User: The target is a thioesterase from Portibacter.

Target sequence: MAFEKNFQVRWSEIDLNMHLTSSAYVKYITDTRMSFFVDNGFGLDEMAKHQLGPIVLWEKSYYFKEVHPDQKFTVKITNAGESENGGMMRLEQRIYNEKGENCFLAYTLIAFLDLRLRKMIAPPEALAKVLASLPKSENYKIIPKEELRDADARPM

Starting binder: GYRFPDSEDGYLVVETYPGEQFFQFFRLMSAHVRRRAEEIIAENDDEDAREAAREWAEDMLENLAETAADILEQLAELGMGFSVRVEYRPFN

Backbone model:
Amino acid sequence: MAFEKNFQVRWSEIDLNMHLTSSAYVKYITDTRMSFFVDNGFGLDEMAKHQLGPIVLWEKSYYFKEVHPDQKFTVKITNAGESENGGMMRLEQRIYNEKGENCFLAYTLIAFLDLRLRKMIAPPEALAKVLASLPKSENYKIIPKEELRDADARPM
Amino acid sequence: GYRFPDSEDGYLVVETYPGEQFFQFFRLMSAHVRRRAEEIIAENDDEDAREAAREWAEDMLENLAETAADILEQLAELGMGFSVRVEYRPFN
Repeated sequence: MAFEKNFQVRWSEIDLNMHLTSSAYVKYITDTRMSFFVDNGFGLDEMAKHQLGPIVLWEKSYYFKEVHPDQKFTVKITNAGESENGGMMRLEQRIYNEKGENCFLAYTLIAFLDLRLRKMIAPPEALAKVLASLPKSENYKIIPKEELRDADARPM
Repeated sequence: GYRFPDSEDGYLVVETYPGEQFFQFFRLMSAHVRRRAEEIIAENDDEDAREAAREWAEDMLENLAETAADILEQLAELGMGFSVRVEYRPFN
């Protein structure tokens, strides 16, 4: 089942043209991603205890449609791929307005960091199991090294 | 920030390598570590416990900063330096 979270636009997030700011879209997908980790037992306390955390290496964002004041919207996350060595994951995150229109899309390349070693690592088994609970997107693939930053998409 | 185009015939694509999102984890964890130390200090009358919380926070914050620097160097060695690309793309 895809992980999703519902939000309501706040007036403090609206630019002078009465639209959600571009930076707010990125904040909402980040909040949703962190909520996924929290809801599955890997919140900030657990990350600090295990000295482990996710980091973003690359992001490609598509700003399809504006979201207006007082509208509700939904952020959905699916798994769009994994690196050949299992150390990196590509997430697909989409924002839908109340009409079900896809207003925003991001592909986000994530690695997992071991704070003791100061290195990127493959996620430990417990975390890998949580990540595997995300459904695969239609364009899911095992990603060759040279293609890690080659995701593309069109509006739905 | 980026602006939506005035016309309905296209959209913006923004690509970042690595961008502000790289630092998000480090900022969130740093804020969390500070908050947890303050909570432990506020909840304890025992000075040894308060000192241990301060030491833990100082050590964790230093490690987070040094780790961010180390990872950025490792990314640069792999050719993954910072950049931003912006493209206007037609819908069709």

Expert: All structures and outcomes here come from prediction, and no binding has been measured.

User: What does Tyr2Leu + Gln21Asn + Asn63Ser do to the binder?

Expert: Predicted affinity decreases. Binder position 2 loses its backbone hydrogen bond to target Ser22. The shorter Asn21 reaches target Thr30 but gives up Val26, Val56 and Glu59, while Ser63 bonds to the target's Leu115 backbone but no longer to Arg118. The starting design remains the running best.

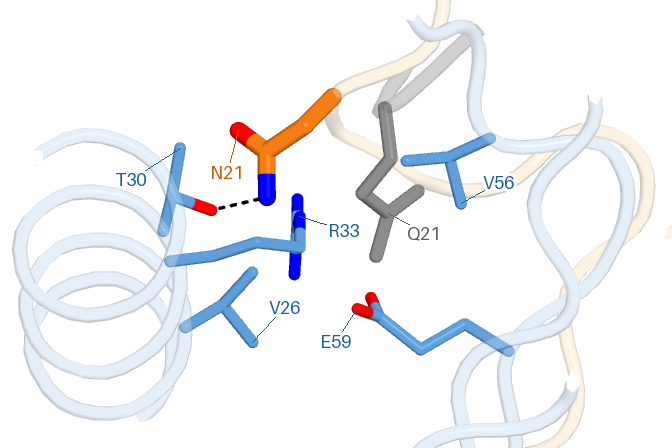
Gln21Asn near target Val26, Thr30, Val56 and Glu59, with the old side chain gray, the new one orange and target residues blue. Here and below, any dashes link polar atoms that lie close in one sampled model; the description keeps to bonds found in a majority of the models.

User: What about Glu15Met + Phe22Trp + Asn63Arg?

Expert: This candidate is inferior by the score. Met15, on the binder's first strand, still lies against target Trp58 but loses the hydrogen bond to it. Trp22 gains no partner beyond target Ile55, and Arg63 bonds to target Gln51 instead of Leu115 and Arg118.

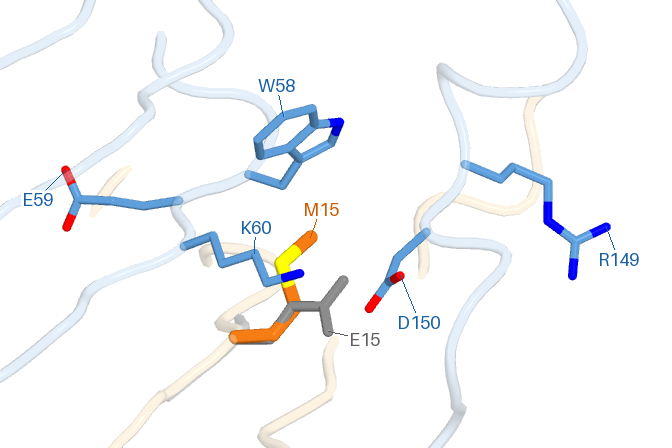
Glu15Met beside target Trp58, Lys60 and Asp150.

User: And Met29Lys + Leu75His + Phe91Tyr?

Expert: These are computed to be strongly unfavorable, and the binder can no longer be placed reliably. Its Met29 normally nestles among target Leu44, Met47 and Ala48, with Leu75 against Leu57 and Phe91 against Pro155. Putting charged or polar groups on those greasy surfaces is a plausible cause.

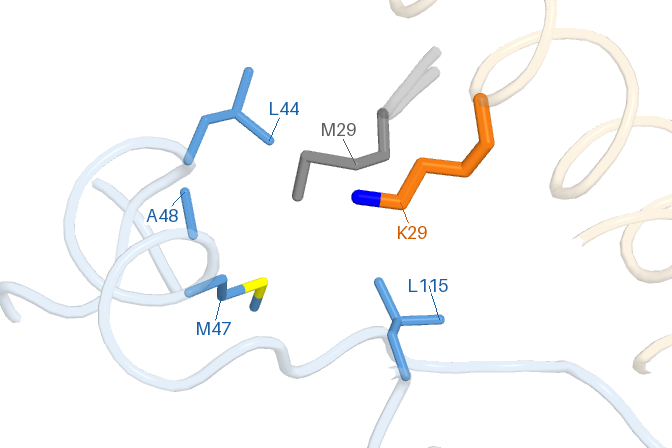
Met29Lys with target Leu44, Met47 and Ala48.

User: How does Phe4Trp + Phe26Tyr + Phe91Ile fare?

Expert: It is expected to reduce affinity sharply. Trp4 keeps its loop's target contacts and adds His19, but Tyr26 leaves target Ile55 and Leu113, and Ile91 leaves Pro155. The hydroxyl at 26 may suit that nonpolar patch poorly.

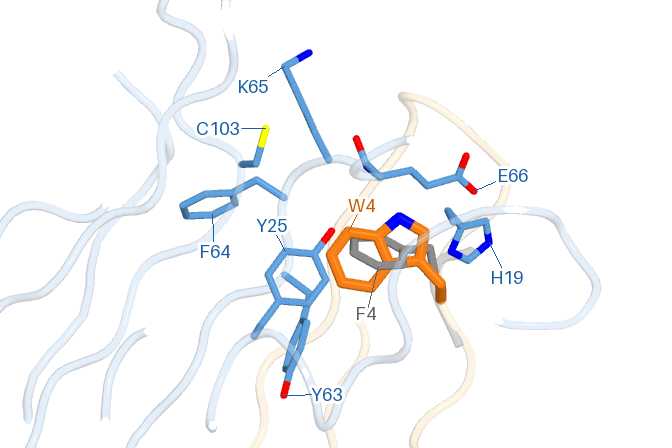
Phe4Trp among target His19, Tyr25, Tyr63 and Glu66.

User: What happens with Val13Trp + Thr16His + Phe26Val?

Expert: Predicted affinity decreases steeply. Trp13 still rests on the target's strand, and His16 retains the backbone bond to target Glu59. The small Val26, however, loses target Ile55 and Leu113. Both replacements of Phe26 break this packing, which suggests it matters, though neither comes alone.

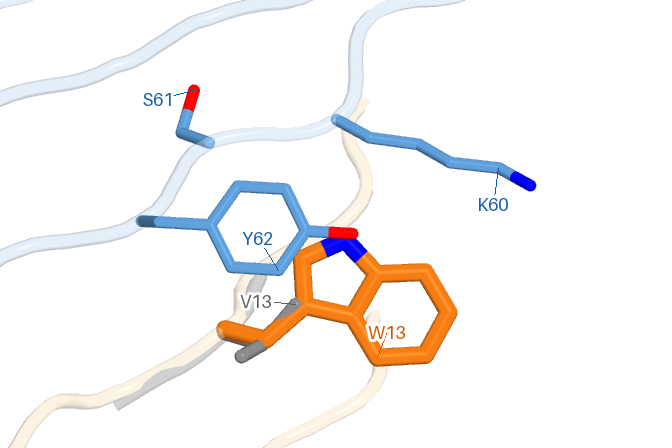
Val13Trp against target Lys60, Ser61 and Tyr62.

User: What of Gly1Pro + Phe25Gly + Met80Gln?

Expert: The candidate is far inferior by the score, with no dependable binding arrangement. Phe25, in the binder's first helix, covers target Met47, Gly53, Pro54, Ile55 and Leu115. Glycine removes that ring and tends to destabilize helices, making it a likelier cause than the loop changes.

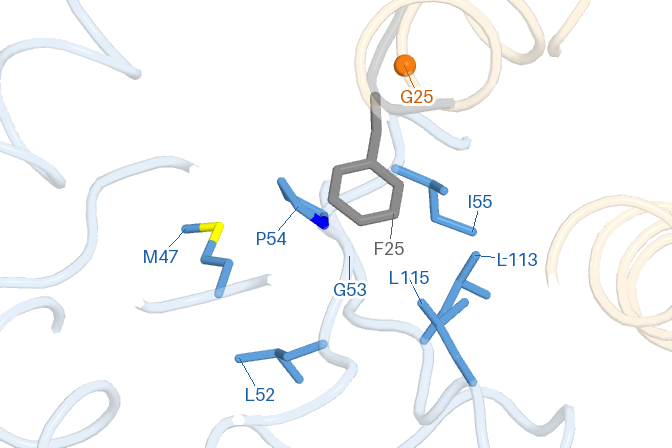
Phe25Gly with target Met47, Gly53, Pro54, Ile55 and Leu115.

User: And Ser7Pro + Pro18Leu + Asn63Ala?

Expert: This is expected to enhance affinity, and it becomes the running best with all three changes. Unlike proline, Leu18 has a backbone NH to donate, and it forms a backbone hydrogen bond with target Leu57, extending the strand pairing. That may explain the gain. Pro7 makes no lasting target contact, and Ala63 gives up its bonds to target Leu115 and Arg118, so these appear dispensable.

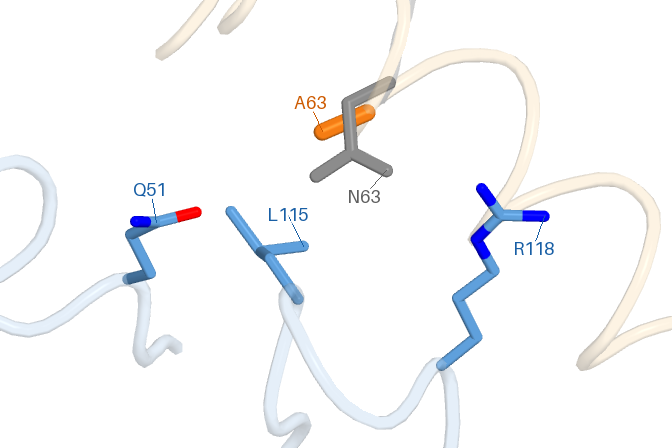
Asn63Ala near target Gln51, Leu115 and Arg118.

User: What does Glu15Gln + Leu64Tyr + Glu66Leu do?

Expert: Predicted affinity is essentially unchanged, so these are not kept. Gln15 loses target Trp58. In the binder's second helix, Tyr64 takes over the packing against target Leu115, and Leu66 touches target Arg118 without the salt bridge. Those polar links may contribute little, or new packing by binder Leu28 and Ile71 may compensate.

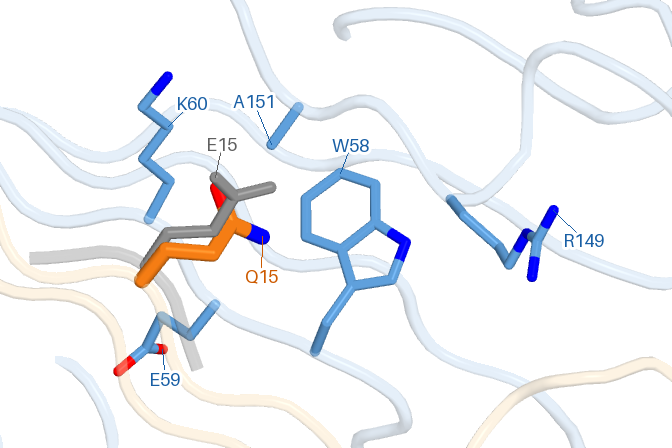
Glu15Gln beside target Trp58 and Lys60.

User: How about Phe4Trp + Thr67Lys + Asp70Glu?

Expert: These are computed to be highly unfavorable. Binder Thr67 bonds to the target's Leu115 backbone and sits against Arg118, whereas Lys67 touches only Gln51. Both binder salt bridges to Arg118 disappear, perhaps because lysine brings a positive charge nearby. Trp4 stays near target Tyr63 but loses Tyr25, so it may share the blame.

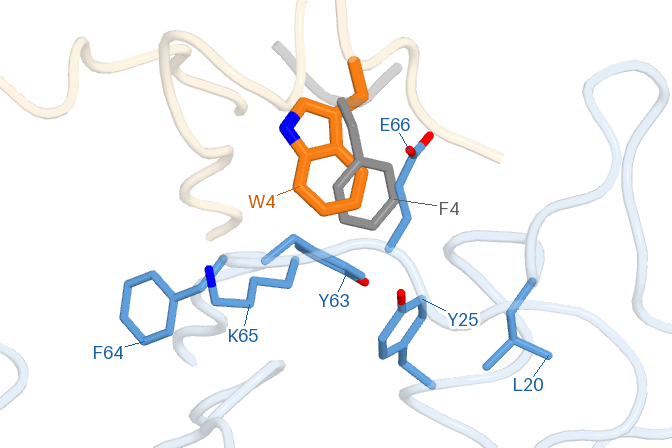
Phe4Trp near target Tyr25, Tyr63, Phe64 and Glu66.

User: What comes of Tyr17Glu + Met80Phe + Phe91Arg?

Expert: Predicted affinity increases, and all three carry into the new running best. Glu17 trades packing on target Trp58 for a salt bridge with Arg149. Phe80 spreads across target Leu57, Leu109 and Arg149, where methionine only grazed Leu57. Arg91 adds a hydrogen bond to the target's Phe64 backbone. Any of these could contribute.

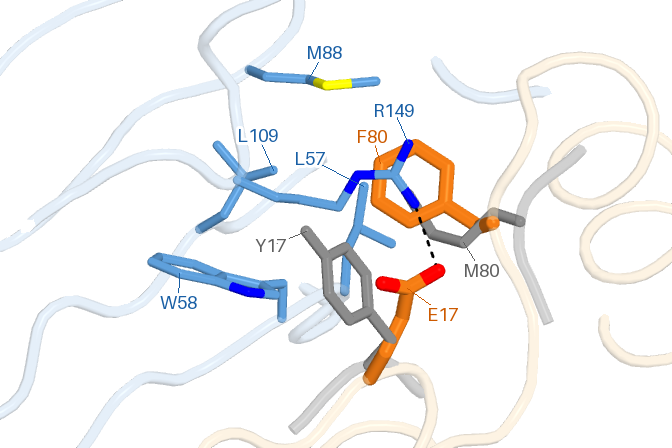
Tyr17Glu and Met80Phe around target Leu57, Trp58, Leu109 and Arg149.

User: And Leu12Glu + Phe25Met + Asp70Trp?

Expert: A large decrease in affinity is predicted, and the binder's position becomes uncertain. Glu12 puts a charge where leucine lay against target Tyr63, Met25 replaces the ring over target Gly53 and Pro54, and Trp70 cannot form the salt bridge to target Arg118. Flexible methionine may be a poor substitute for that flat ring.

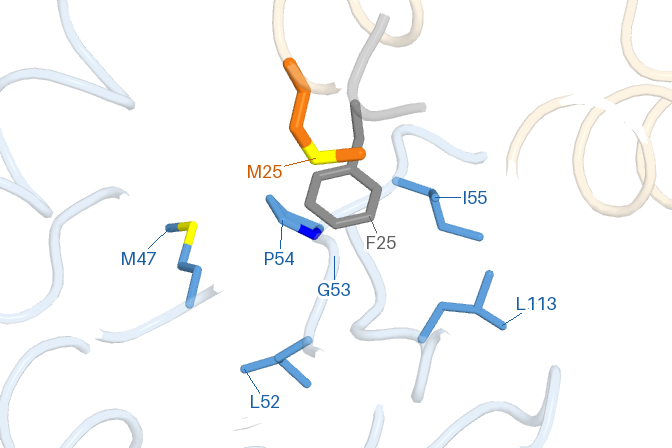
Phe25Met with target Met47, Gly53, Pro54 and Ile55.

User: What about Tyr11Gly + Glu17Phe + Phe22Leu?

Expert: The combination is computed to be unfavorable. Gly11 loses target Phe64 and Pro155. Phe17 touches target Trp58 and Arg149 but forfeits the salt bridge, and the smaller Leu22 keeps target Ile55 while losing Val56 and Leu57. Both lost packing and lost charge pairing could be responsible.

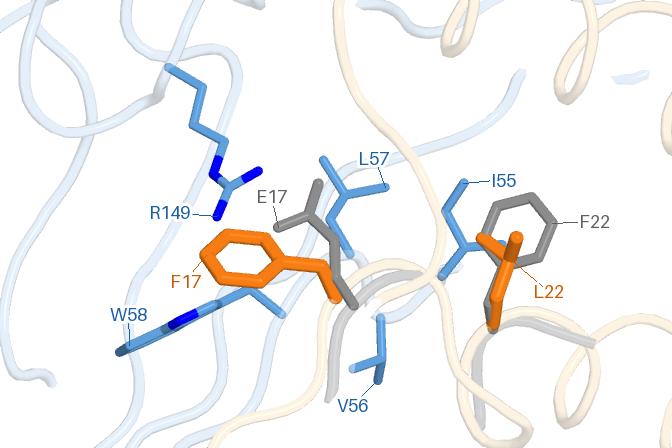
Glu17Phe and Phe22Leu near target Ile55, Val56, Leu57, Trp58 and Arg149.

User: How does Glu66Leu + Asp70Ala + Phe80Met compare?

Expert: It is about level by the score, and the running best stands. Both salt bridges to target Arg118 go, and Met80 keeps target Leu57 and Arg149 but loses Leu109. Neither those bridges nor the ring at 80 appears essential, which suggests the earlier gain owes more to binder Glu17 or Arg91.

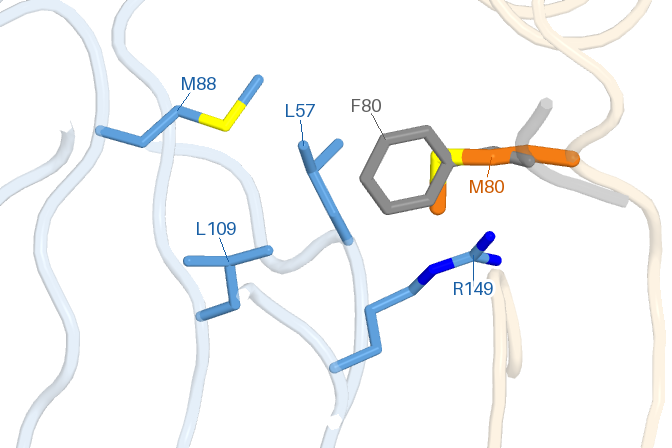
Phe80Met beside target Leu57, Leu109 and Arg149.

User: What does Glu15Lys + Gln21Glu + Gln24Ser do?

Expert: It is expected to reduce affinity greatly. Lys15 forms a salt bridge with target Asp150, but loses Trp58 and sits close to the target's positive Lys60. Since neutral Gln15 also lost Trp58 in a candidate that held level, repulsion is a more plausible cause. Glu21 keeps its contacts, though its charge may be costly against target Val26 and Val56. Ser24 remains peripheral.

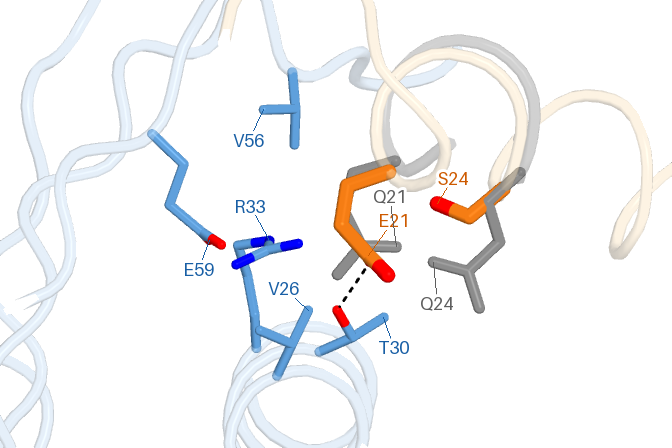
Gln21Glu and Gln24Ser near target Val26, Thr30 and Val56.

User: And Glu17Trp + Gln21Tyr + Asp70Gly?

Expert: Predicted affinity decreases. Trp17 lies against target Trp58 and Arg149 without the salt bridge, Tyr21 loses the hydrogen bond to target Thr30, and Gly70 leaves target Arg118. As alanine was tolerated at 70, any cost of glycine there may come from loosening the helix.

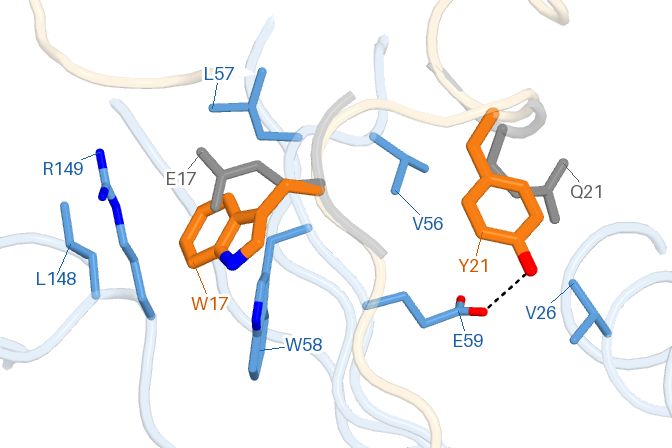
Gln21Tyr and Glu17Trp near target Val26, Val56, Trp58 and Arg149.

User: Which design is best overall, and what does this target want?

Expert: The best carries Ser7Pro + Tyr17Glu + Pro18Leu + Asn63Ala + Met80Phe + Phe91Arg. It is far superior to the start by the score, with a confidently predicted interface.

Final binder: GYRFPDPEDGYLVVETELGEQFFQFFRLMSAHVRRRAEEIIAENDDEDAREAAREWAEDMLEALAETAADILEQLAELGFGFSVRVEYRPRN

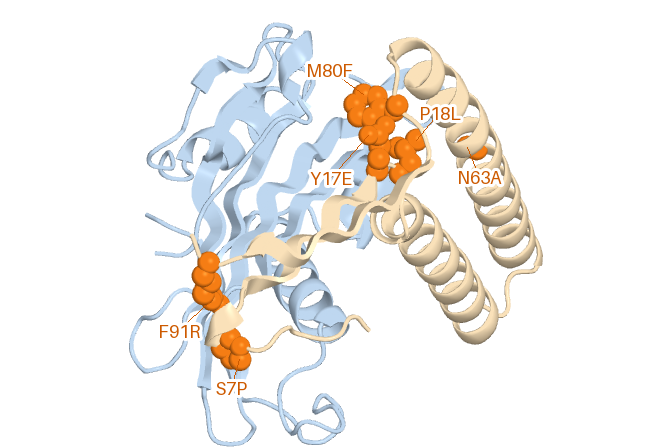
The whole final complex, with the target pale blue, the binder pale orange and side chains that differ from the start as orange spheres.

The predictions favor a binder strand whose positions 12, 14, 16 and 18 pair through the backbone with target Tyr63, Ser61, Glu59 and Leu57, with a residue other than proline at 18. They also favor a nonpolar helix face: binder Phe22, Phe25 and Phe26 around target Ile55, and Met29 against target Leu44, Met47 and Ala48. Binder Phe4, Tyr11, Leu12 and Leu75 add further packing.

Among polar contacts, the preferred binder residues are Glu17 facing target Arg149, Gln21 at Thr30, Thr67 at the Leu115 backbone and Arg91 at the Phe64 backbone. Binder positions 63, 66, 70 and 80 appear more forgiving.

Because changes always come in groups, each preference is an inference. Overall, the predictions argue against shrinking the aromatic side chains of the binder's first helix, putting charges on its nonpolar face, or placing lysine near target Lys60 or Arg118.